# Nanobody design against a TfoX N-terminal domain-containing protein

The target is a TfoX N-terminal domain-containing protein from the Terrabacteria group.

Target sequence: MELQALRQHLEEAAEQAAPGVPLSFRAMFGGLAAYAYGQVFASLSDVGLALKLPAQAQAALLEEAGAKRLQYDPGSPPSKQYVVVPEGFLARPEALAPWVKASLEHVAGLPPKARRR

Starting nanobody (numbered sequentially along the chain): QVQLVESGGGSVQAGGSLRLSCAASGNTSSLYSMGWFRQGPGKEREGVASIVFPSGNTYYTDSVKGRFTISQDNAKNTIYLQMNSLKPEDTAMYFCAGNTGKDFFGLLDEDDFYWGRGTQVTVSS

Predicted complex (target, then binder):
């Protein structure tokens, strides 16, 4: 699925999940990173739409057929934070929005970023 | 701690070439990946090219595919960005980044990265 279509589906689900929360997007290595509250919460790429989620939500989403941990490179371990949503969720806001809401709530609770020494 | 120092920036005419270098020092064995980001005038910072050290695989943003090549030395202390067929839209400050996290970096938390100071690339028409 093309990046513009993934972005549109994410934006529709996010408006349903958290109306009026501003999103921003950055181009990264052939994909997009999606931000809310100054935090990255989603990855859009040729592997699909992945959401940053707390551990319990990750486990729940992974029980859905077609969900998988984000892995761009087979030489790296699968992500401990991001789960790719089933492709069938993308055009169904009622299926996608609860997971987007969980992701947005998760990153809203993260501490502000600090500069590395 | 890891320190990253870029070099090789400068001004060239459209169609020209430049080679950027990024030397890493300190606890470099902890790096899973390194890459190049850029920020053009009035634009957001974007990931340009990356290399994942365990696999050796490379990744590129679409606008540079076929023109830019990321590479590393055998010790993985230095990465390079060979930039060919340069265009005015490639004008940007180019930053080297290194990630110790086990997740793929480029699309994820930038606060987990080590960053260089940047090197300016200017491409005139």

All structures and binding effects described here are computational predictions, with none measured experimentally.

## 1. Y59W and D112E

The binder changes Y59W and D112E are predicted to destabilize the complex. In the parent, Y59 in CDR2 lies against target D73 and hydrogen-bonds to it, while D112 in CDR3 has no consistent partner. Tryptophan is bulkier and lacks the tyrosine hydroxyl, making it the likelier cause, but the variant cannot be placed reliably on the target. The starting design remains the parent.

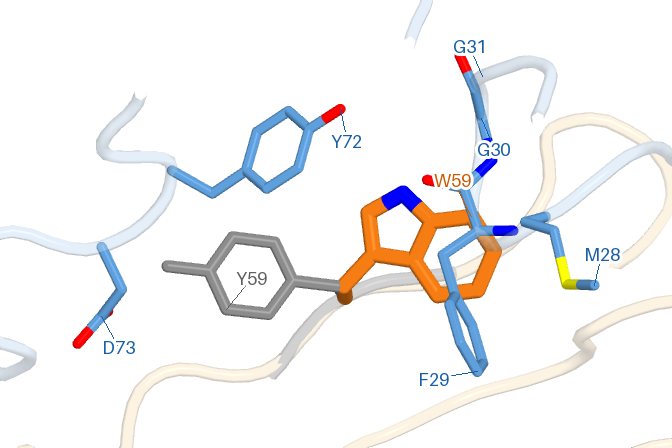
Y59W near target F29, Y72 and D73, with the variant overlaid on the parent's pose (old side chain gray, new orange, target residues blue). Throughout, dashed lines are the polar contacts of just the one model drawn; the text goes by what most predictions agree on, which may be fewer bonds.

## 2. Y59W and L108R

With Y59W and L108R, the nanobody is predicted to bind more weakly. Y59 again loses the hydroxyl suited to target D73, and arginine brings charge to CDR3 where L108 grazes target Y35, V40 and Y82. No dependable binding mode emerges, so either change could be responsible. Neither is kept.

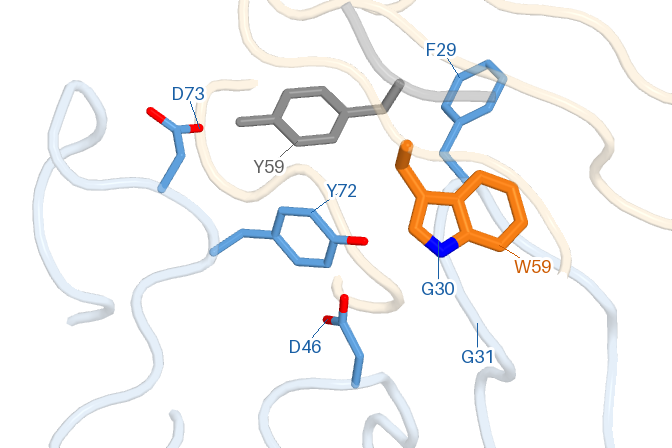
Y59W with target F29, G30, Y72 and D73.

## 3. V52A and L107I

Combining V52A and L107I is predicted to destabilize the complex. V52 in CDR2 rests against target D73, and L107 in CDR3 lightly brushes target M28. A smaller alanine and a β-branched isoleucine may fit these sites less well, although the modelled placement is too uncertain to tell. The parent stands.

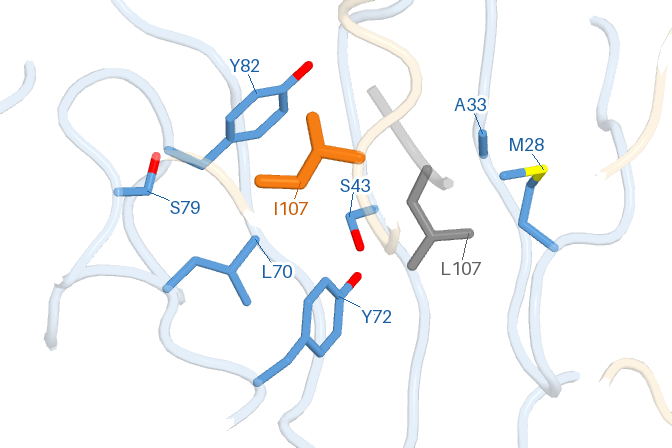
L107I with target M28, A33, S43 and Y82.

## 4. S50V

The single CDR2 change S50V is predicted to stabilize the complex. Both serine and valine touch target F29, but valine offers the aromatic ring a fully nonpolar surface, which probably suits it better than a hydroxyl. Elsewhere, binder D111 gains a salt bridge to target K113. This variant becomes the parent.

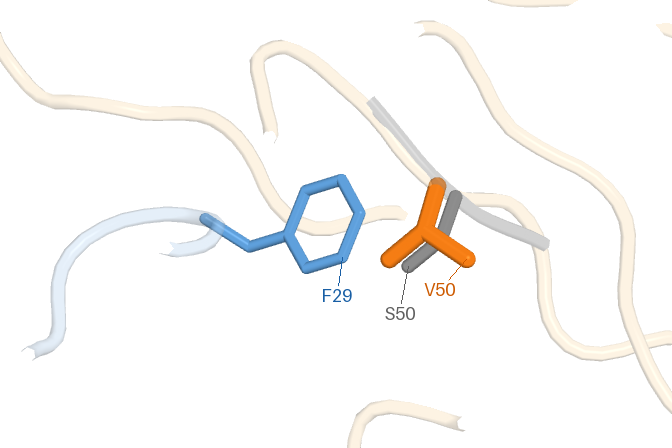
S50V beside target F29.

## 5. D109V and D112W

The CDR3 pair D109V and D112W is predicted to weaken binding. In the current parent, D109 forms salt bridges with target K52 and K113, and D112 with target R116. Neither uncharged replacement holds a lasting contact.

The nanobody also moves, and its framework G47 loses backbone hydrogen bonds to target A27 and F29. New contacts from binder Y59 to target F29, and from binder F104 to target L70 and Y82, apparently do not compensate. Both changes are dropped.

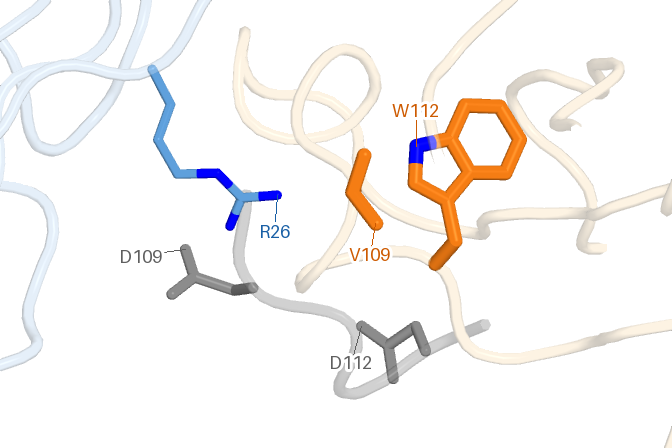
D109V and D112W with target R26, the parent overlaid on the new pose.

## 6. F104W and F105R

The variant carrying F104W and F105R in CDR3 is predicted to bind more tightly. F104 touches target Y72 and D73, and W104 retains the Y72 contact. F105 lies against target S43 and Y72. R105 stays against Y72 while adding a salt bridge to target D46, a hydrogen bond to the target F29 backbone and another from its own backbone to Y72.

Arginine seems well suited here, combining a long stem for packing with a charged tip, though its effect is not separated from that of W104. Binder P54 and W115 also gain contacts with target G75 and R116, respectively, while binder R45 comes near the like-charged R116. Both changes are carried forward.

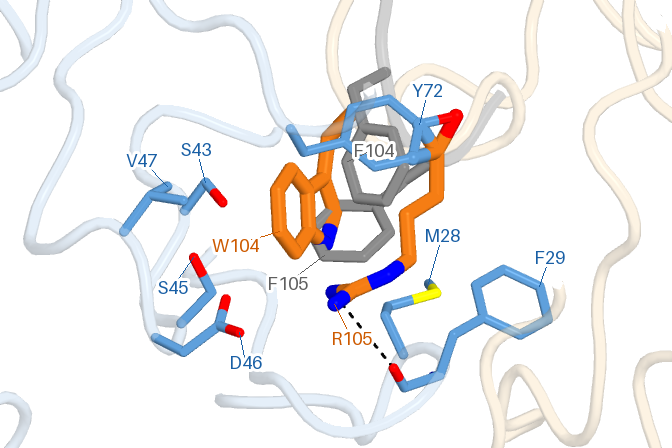
F104W and F105R with target F29, S43, D46 and Y72.

## 7. W104V and D111E

Together, W104V and D111E are predicted to destabilize the complex substantially. V104 still reaches target Y72, but has far less surface to offer than tryptophan. E111 keeps the charge of D111 yet loses its salt bridge to target K113. Either loss could explain the result, and the parent is retained.

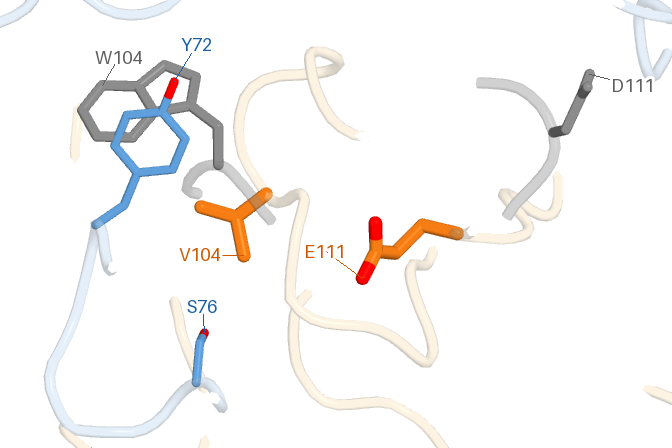
W104V and D111E with target Y72 and S76, the parent overlaid on the new pose.

## 8. S55Q and D109T

Introducing S55Q and D109T is predicted to make binding much weaker. S55 in CDR2 hydrogen-bonds to target D73, and D109 pairs with target K52. Glutamine may be too long for the first site, and threonine cannot form a salt bridge at the second. The variant has no well-defined position on the target and is discarded.

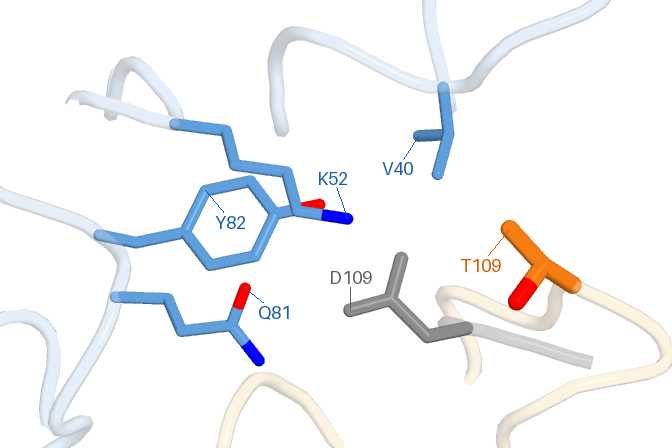
D109T with target V40, K52, Q81 and Y82.

## 9. Y32E and R105K

A large predicted destabilization follows Y32E and R105K. Y32 in CDR1 contacts target S76, while R105 engages target F29, D46 and Y72. Glutamate replaces an aromatic surface with a charge, and lysine lacks the flat guanidinium group that can donate hydrogen bonds in several directions. These explanations remain tentative without a reliable model of the complex. Neither change is adopted.

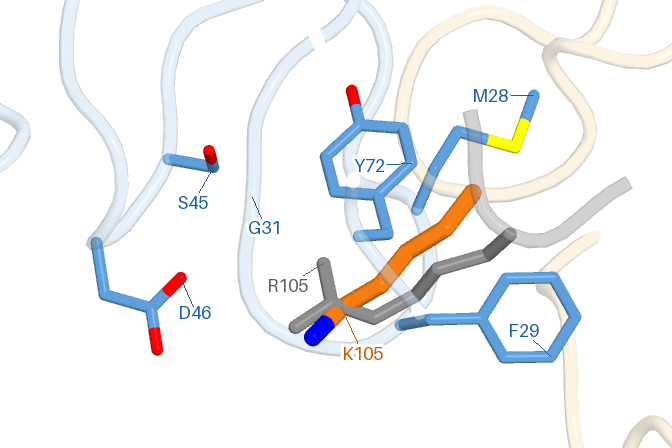
R105K with target F29, S45, D46 and Y72.

## 10. V50S

With the reversion V50S, the nanobody is predicted to bind much more weakly. Serine still touches target F29, but binder E46 and V52 lose their contacts with target A27 and D73, respectively. Along with round 4, this isolates a preference for valine over serine in two backgrounds, plausibly because it covers F29 better and steadies neighboring contacts. V50 stays.

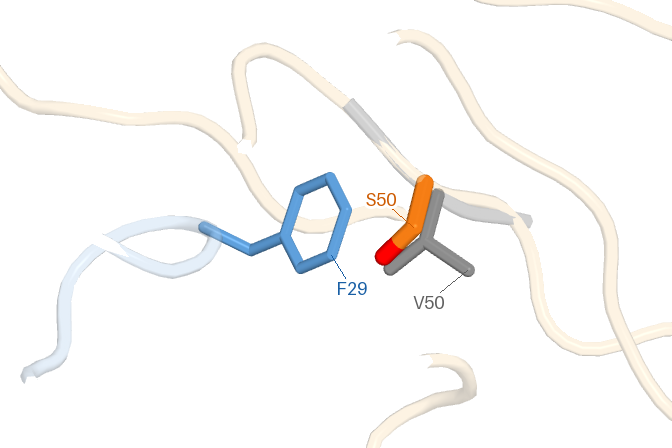
V50S beside target F29.

## 11. E110D

Shortening a CDR3 acid through E110D is predicted to destabilize the complex. The salt bridge to target R26 survives, but binder R105 loses its backbone hydrogen bond to target Y72, and binder P54 leaves target G75. The shorter side chain may preserve its charge pair only by displacing the loop. The parent keeps E110.

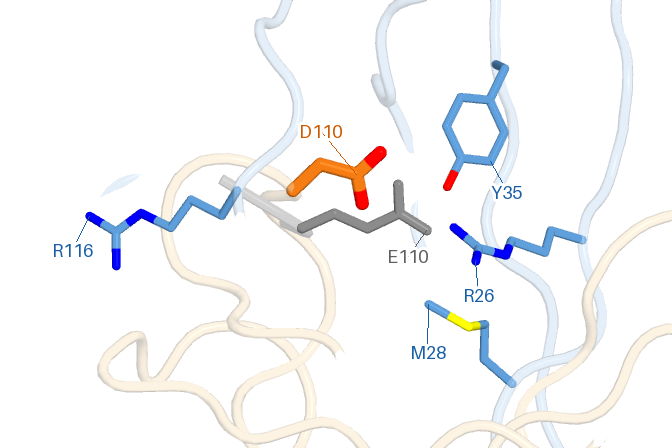
E110D with target R26, M28, Y35 and R116.

## 12. D103E

The CDR3 change D103E is predicted to weaken binding. Both acids hydrogen-bond to target S79 and sit against target S79 and Y82, so local contacts do not explain the difference. Binder P54 and Y59 lose packing with target G75 and D73, respectively, suggesting a small readjustment of the interface. D103 is retained.

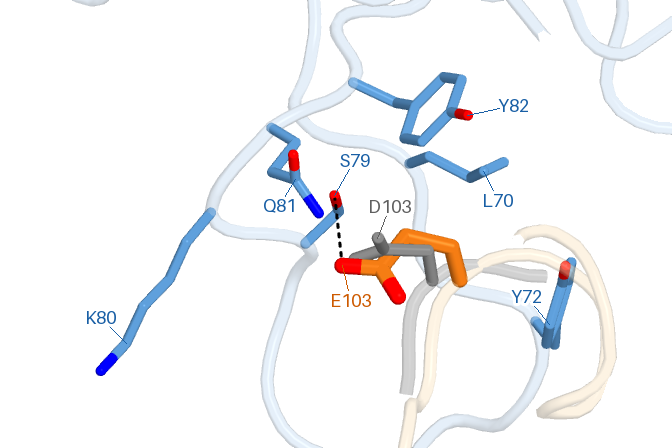
D103E with target L70, S79 and Y82.

## 13. V52I and Y59E

The CDR2 combination V52I and Y59E is predicted to bind far more weakly. Both original residues contact target D73, with Y59 supplying a hydrogen bond. Glutamate would put a negative charge beside that aspartate, and isoleucine could add crowding. The binding mode is unresolved, leaving these as inferences, and the parent is unchanged.

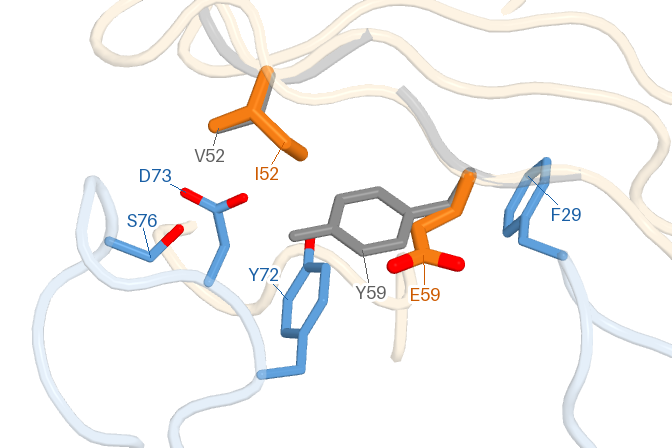
V52I and Y59E with target F29, Y72 and D73, the variant overlaid on the parent's pose.

## 14. G106V and L108S

In CDR3, G106V and L108S are predicted to stabilize the complex. G106 makes only a backbone hydrogen bond to target Y72, whereas V106 fits against target V40, S43 and Y82. L108 contacts target A33 and V40, while S108 merely grazes target Q81.

Hydrophobic bulk thus moves along the loop, and the smaller serine may make room for the valine, though neither is tested alone. Binder R105 gains a contact with target S45, and binder R45 moves away from the like-charged target R116. Despite lost contacts at binder V52 and P54, this variant becomes the parent.

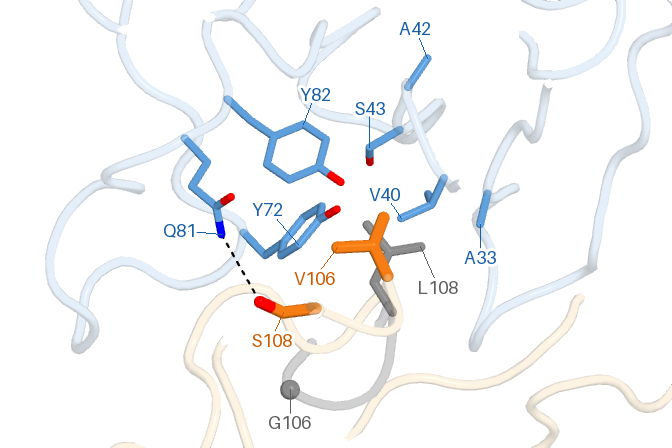
G106V and L108S with target V40, S43, Q81 and Y82, the parent overlaid on the new pose.

## 15. S55P

On its own, S55P is predicted to destabilize the complex severely. S55 hydrogen-bonds to target D73. Proline has neither a hydroxyl nor a backbone NH and, following binder P54, may force CDR2 into an unsuitable shape. No trustworthy placement is obtained, and the change is dropped.

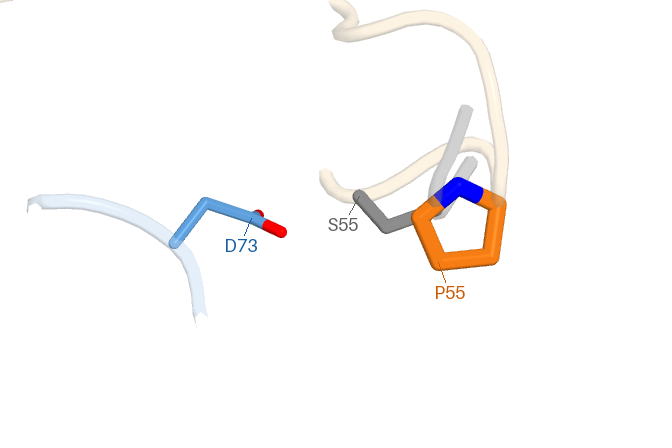
S55P beside target D73, with the variant overlaid on the parent's pose.

## 16. S55H and D109Y

Much weaker binding is predicted for S55H with D109Y. S55 bonds to target D73, while D109 forms a salt bridge with target K52 and touches target K113. Both replacements are bulky rings, and tyrosine removes the charge that complements the lysines. The complex is too poorly defined to apportion the effect, and the parent stands.

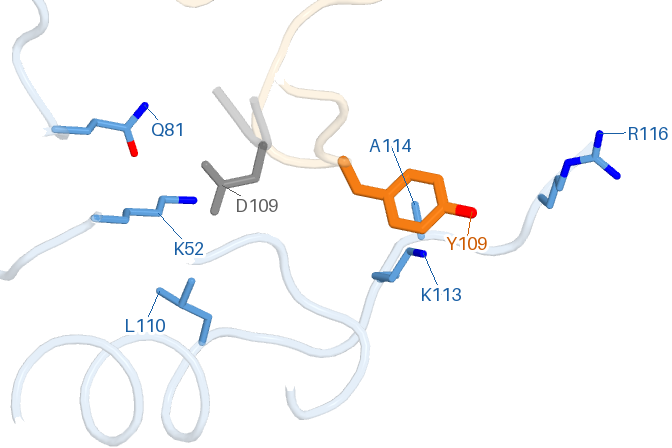
D109Y with target K52, Q81, K113 and R116.

## 17. Y59F and D103Y

The pair Y59F and D103Y is predicted to destabilize the complex strongly. Phenylalanine lacks the hydroxyl through which Y59 can bond to target D73. D103 hydrogen-bonds to target S79 and abuts target Y82, in a space that tyrosine may overfill. The model gives no credible arrangement in which to check either idea, and neither change is kept.

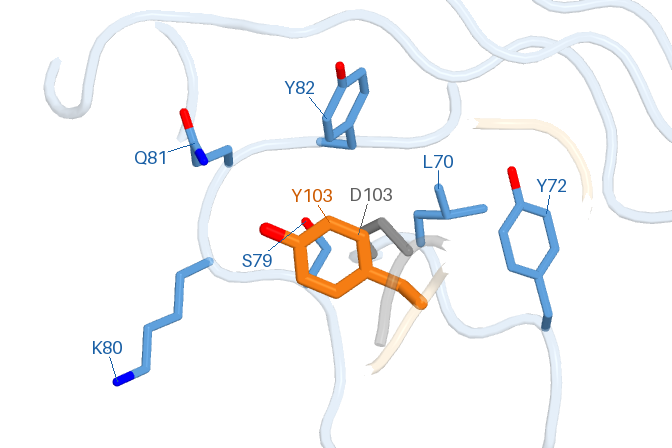
D103Y with target L70, S79 and Y82.

## 18. S55T and K102I

With S55T and K102I, the nanobody is predicted to bind more tightly. T55 rests against target D73 in place of the serine hydrogen bond, so that bond appears dispensable when the residue stays compact. In CDR3, I102 preserves the contact of K102 with target P77, and its nonpolar side chain plausibly suits the proline ring better.

Binder R105 gains a hydrogen bond to the target M28 backbone, while binder Y32 leaves target S76. The two changes cannot be credited separately, and both are kept.

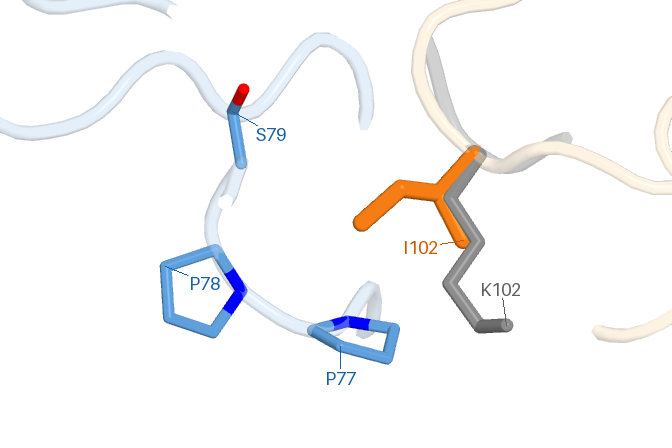
K102I with target P77, P78 and S79.

## Final design

The best design, from round 18, carries S50V, S55T, K102I, F104W, F105R, G106V and L108S. It has a confidently modelled interface and is predicted to bind much more tightly than the starting nanobody.

Final sequence: QVQLVESGGGSVQAGGSLRLSCAASGNTSSLYSMGWFRQGPGKEREGVAVIVFPTGNTYYTDSVKGRFTISQDNAKNTIYLQMNSLKPEDTAMYFCAGNTGIDWRVLSDEDDFYWGRGTQVTVSS

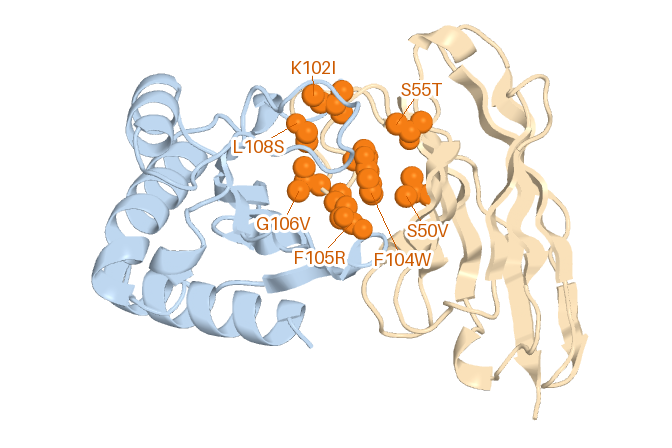
The final complex, with the target pale blue, the binder pale orange and side chains that differ from the start shown as orange spheres.

## What the predictions favor

The target segment from R26 to G30 calls for backbone pairing and nonpolar cover. Binder G47 and Y60 provide the backbone hydrogen bonds, while binder F37, V50, W104 and L107 cover target M28 and F29. Valine over serine at binder position 50 is the best-isolated gain.

In CDR3, the predictions favor a large aromatic at 104 against target Y72, and arginine at 105 to reach target D46 and nearby backbone. They also favor valine at 106 against target V40, S43 and Y82, paired with serine at 108, and isoleucine at 102 beside target P77. All of these preferences come from paired changes.

Target D73 is best met by hydrogen-bond donors at binder N57 and Y59, with a compact serine or threonine at 55. Target R26 and K52 are complemented by binder E44 and D109, and target S79 by binder D103.

The predictions argue against proline at binder position 55 and against the seemingly conservative D103E and E110D. Bulky residues at 55, replacement of Y59 and loss of the charge at 109 also look unfavorable, although each appears only alongside another change.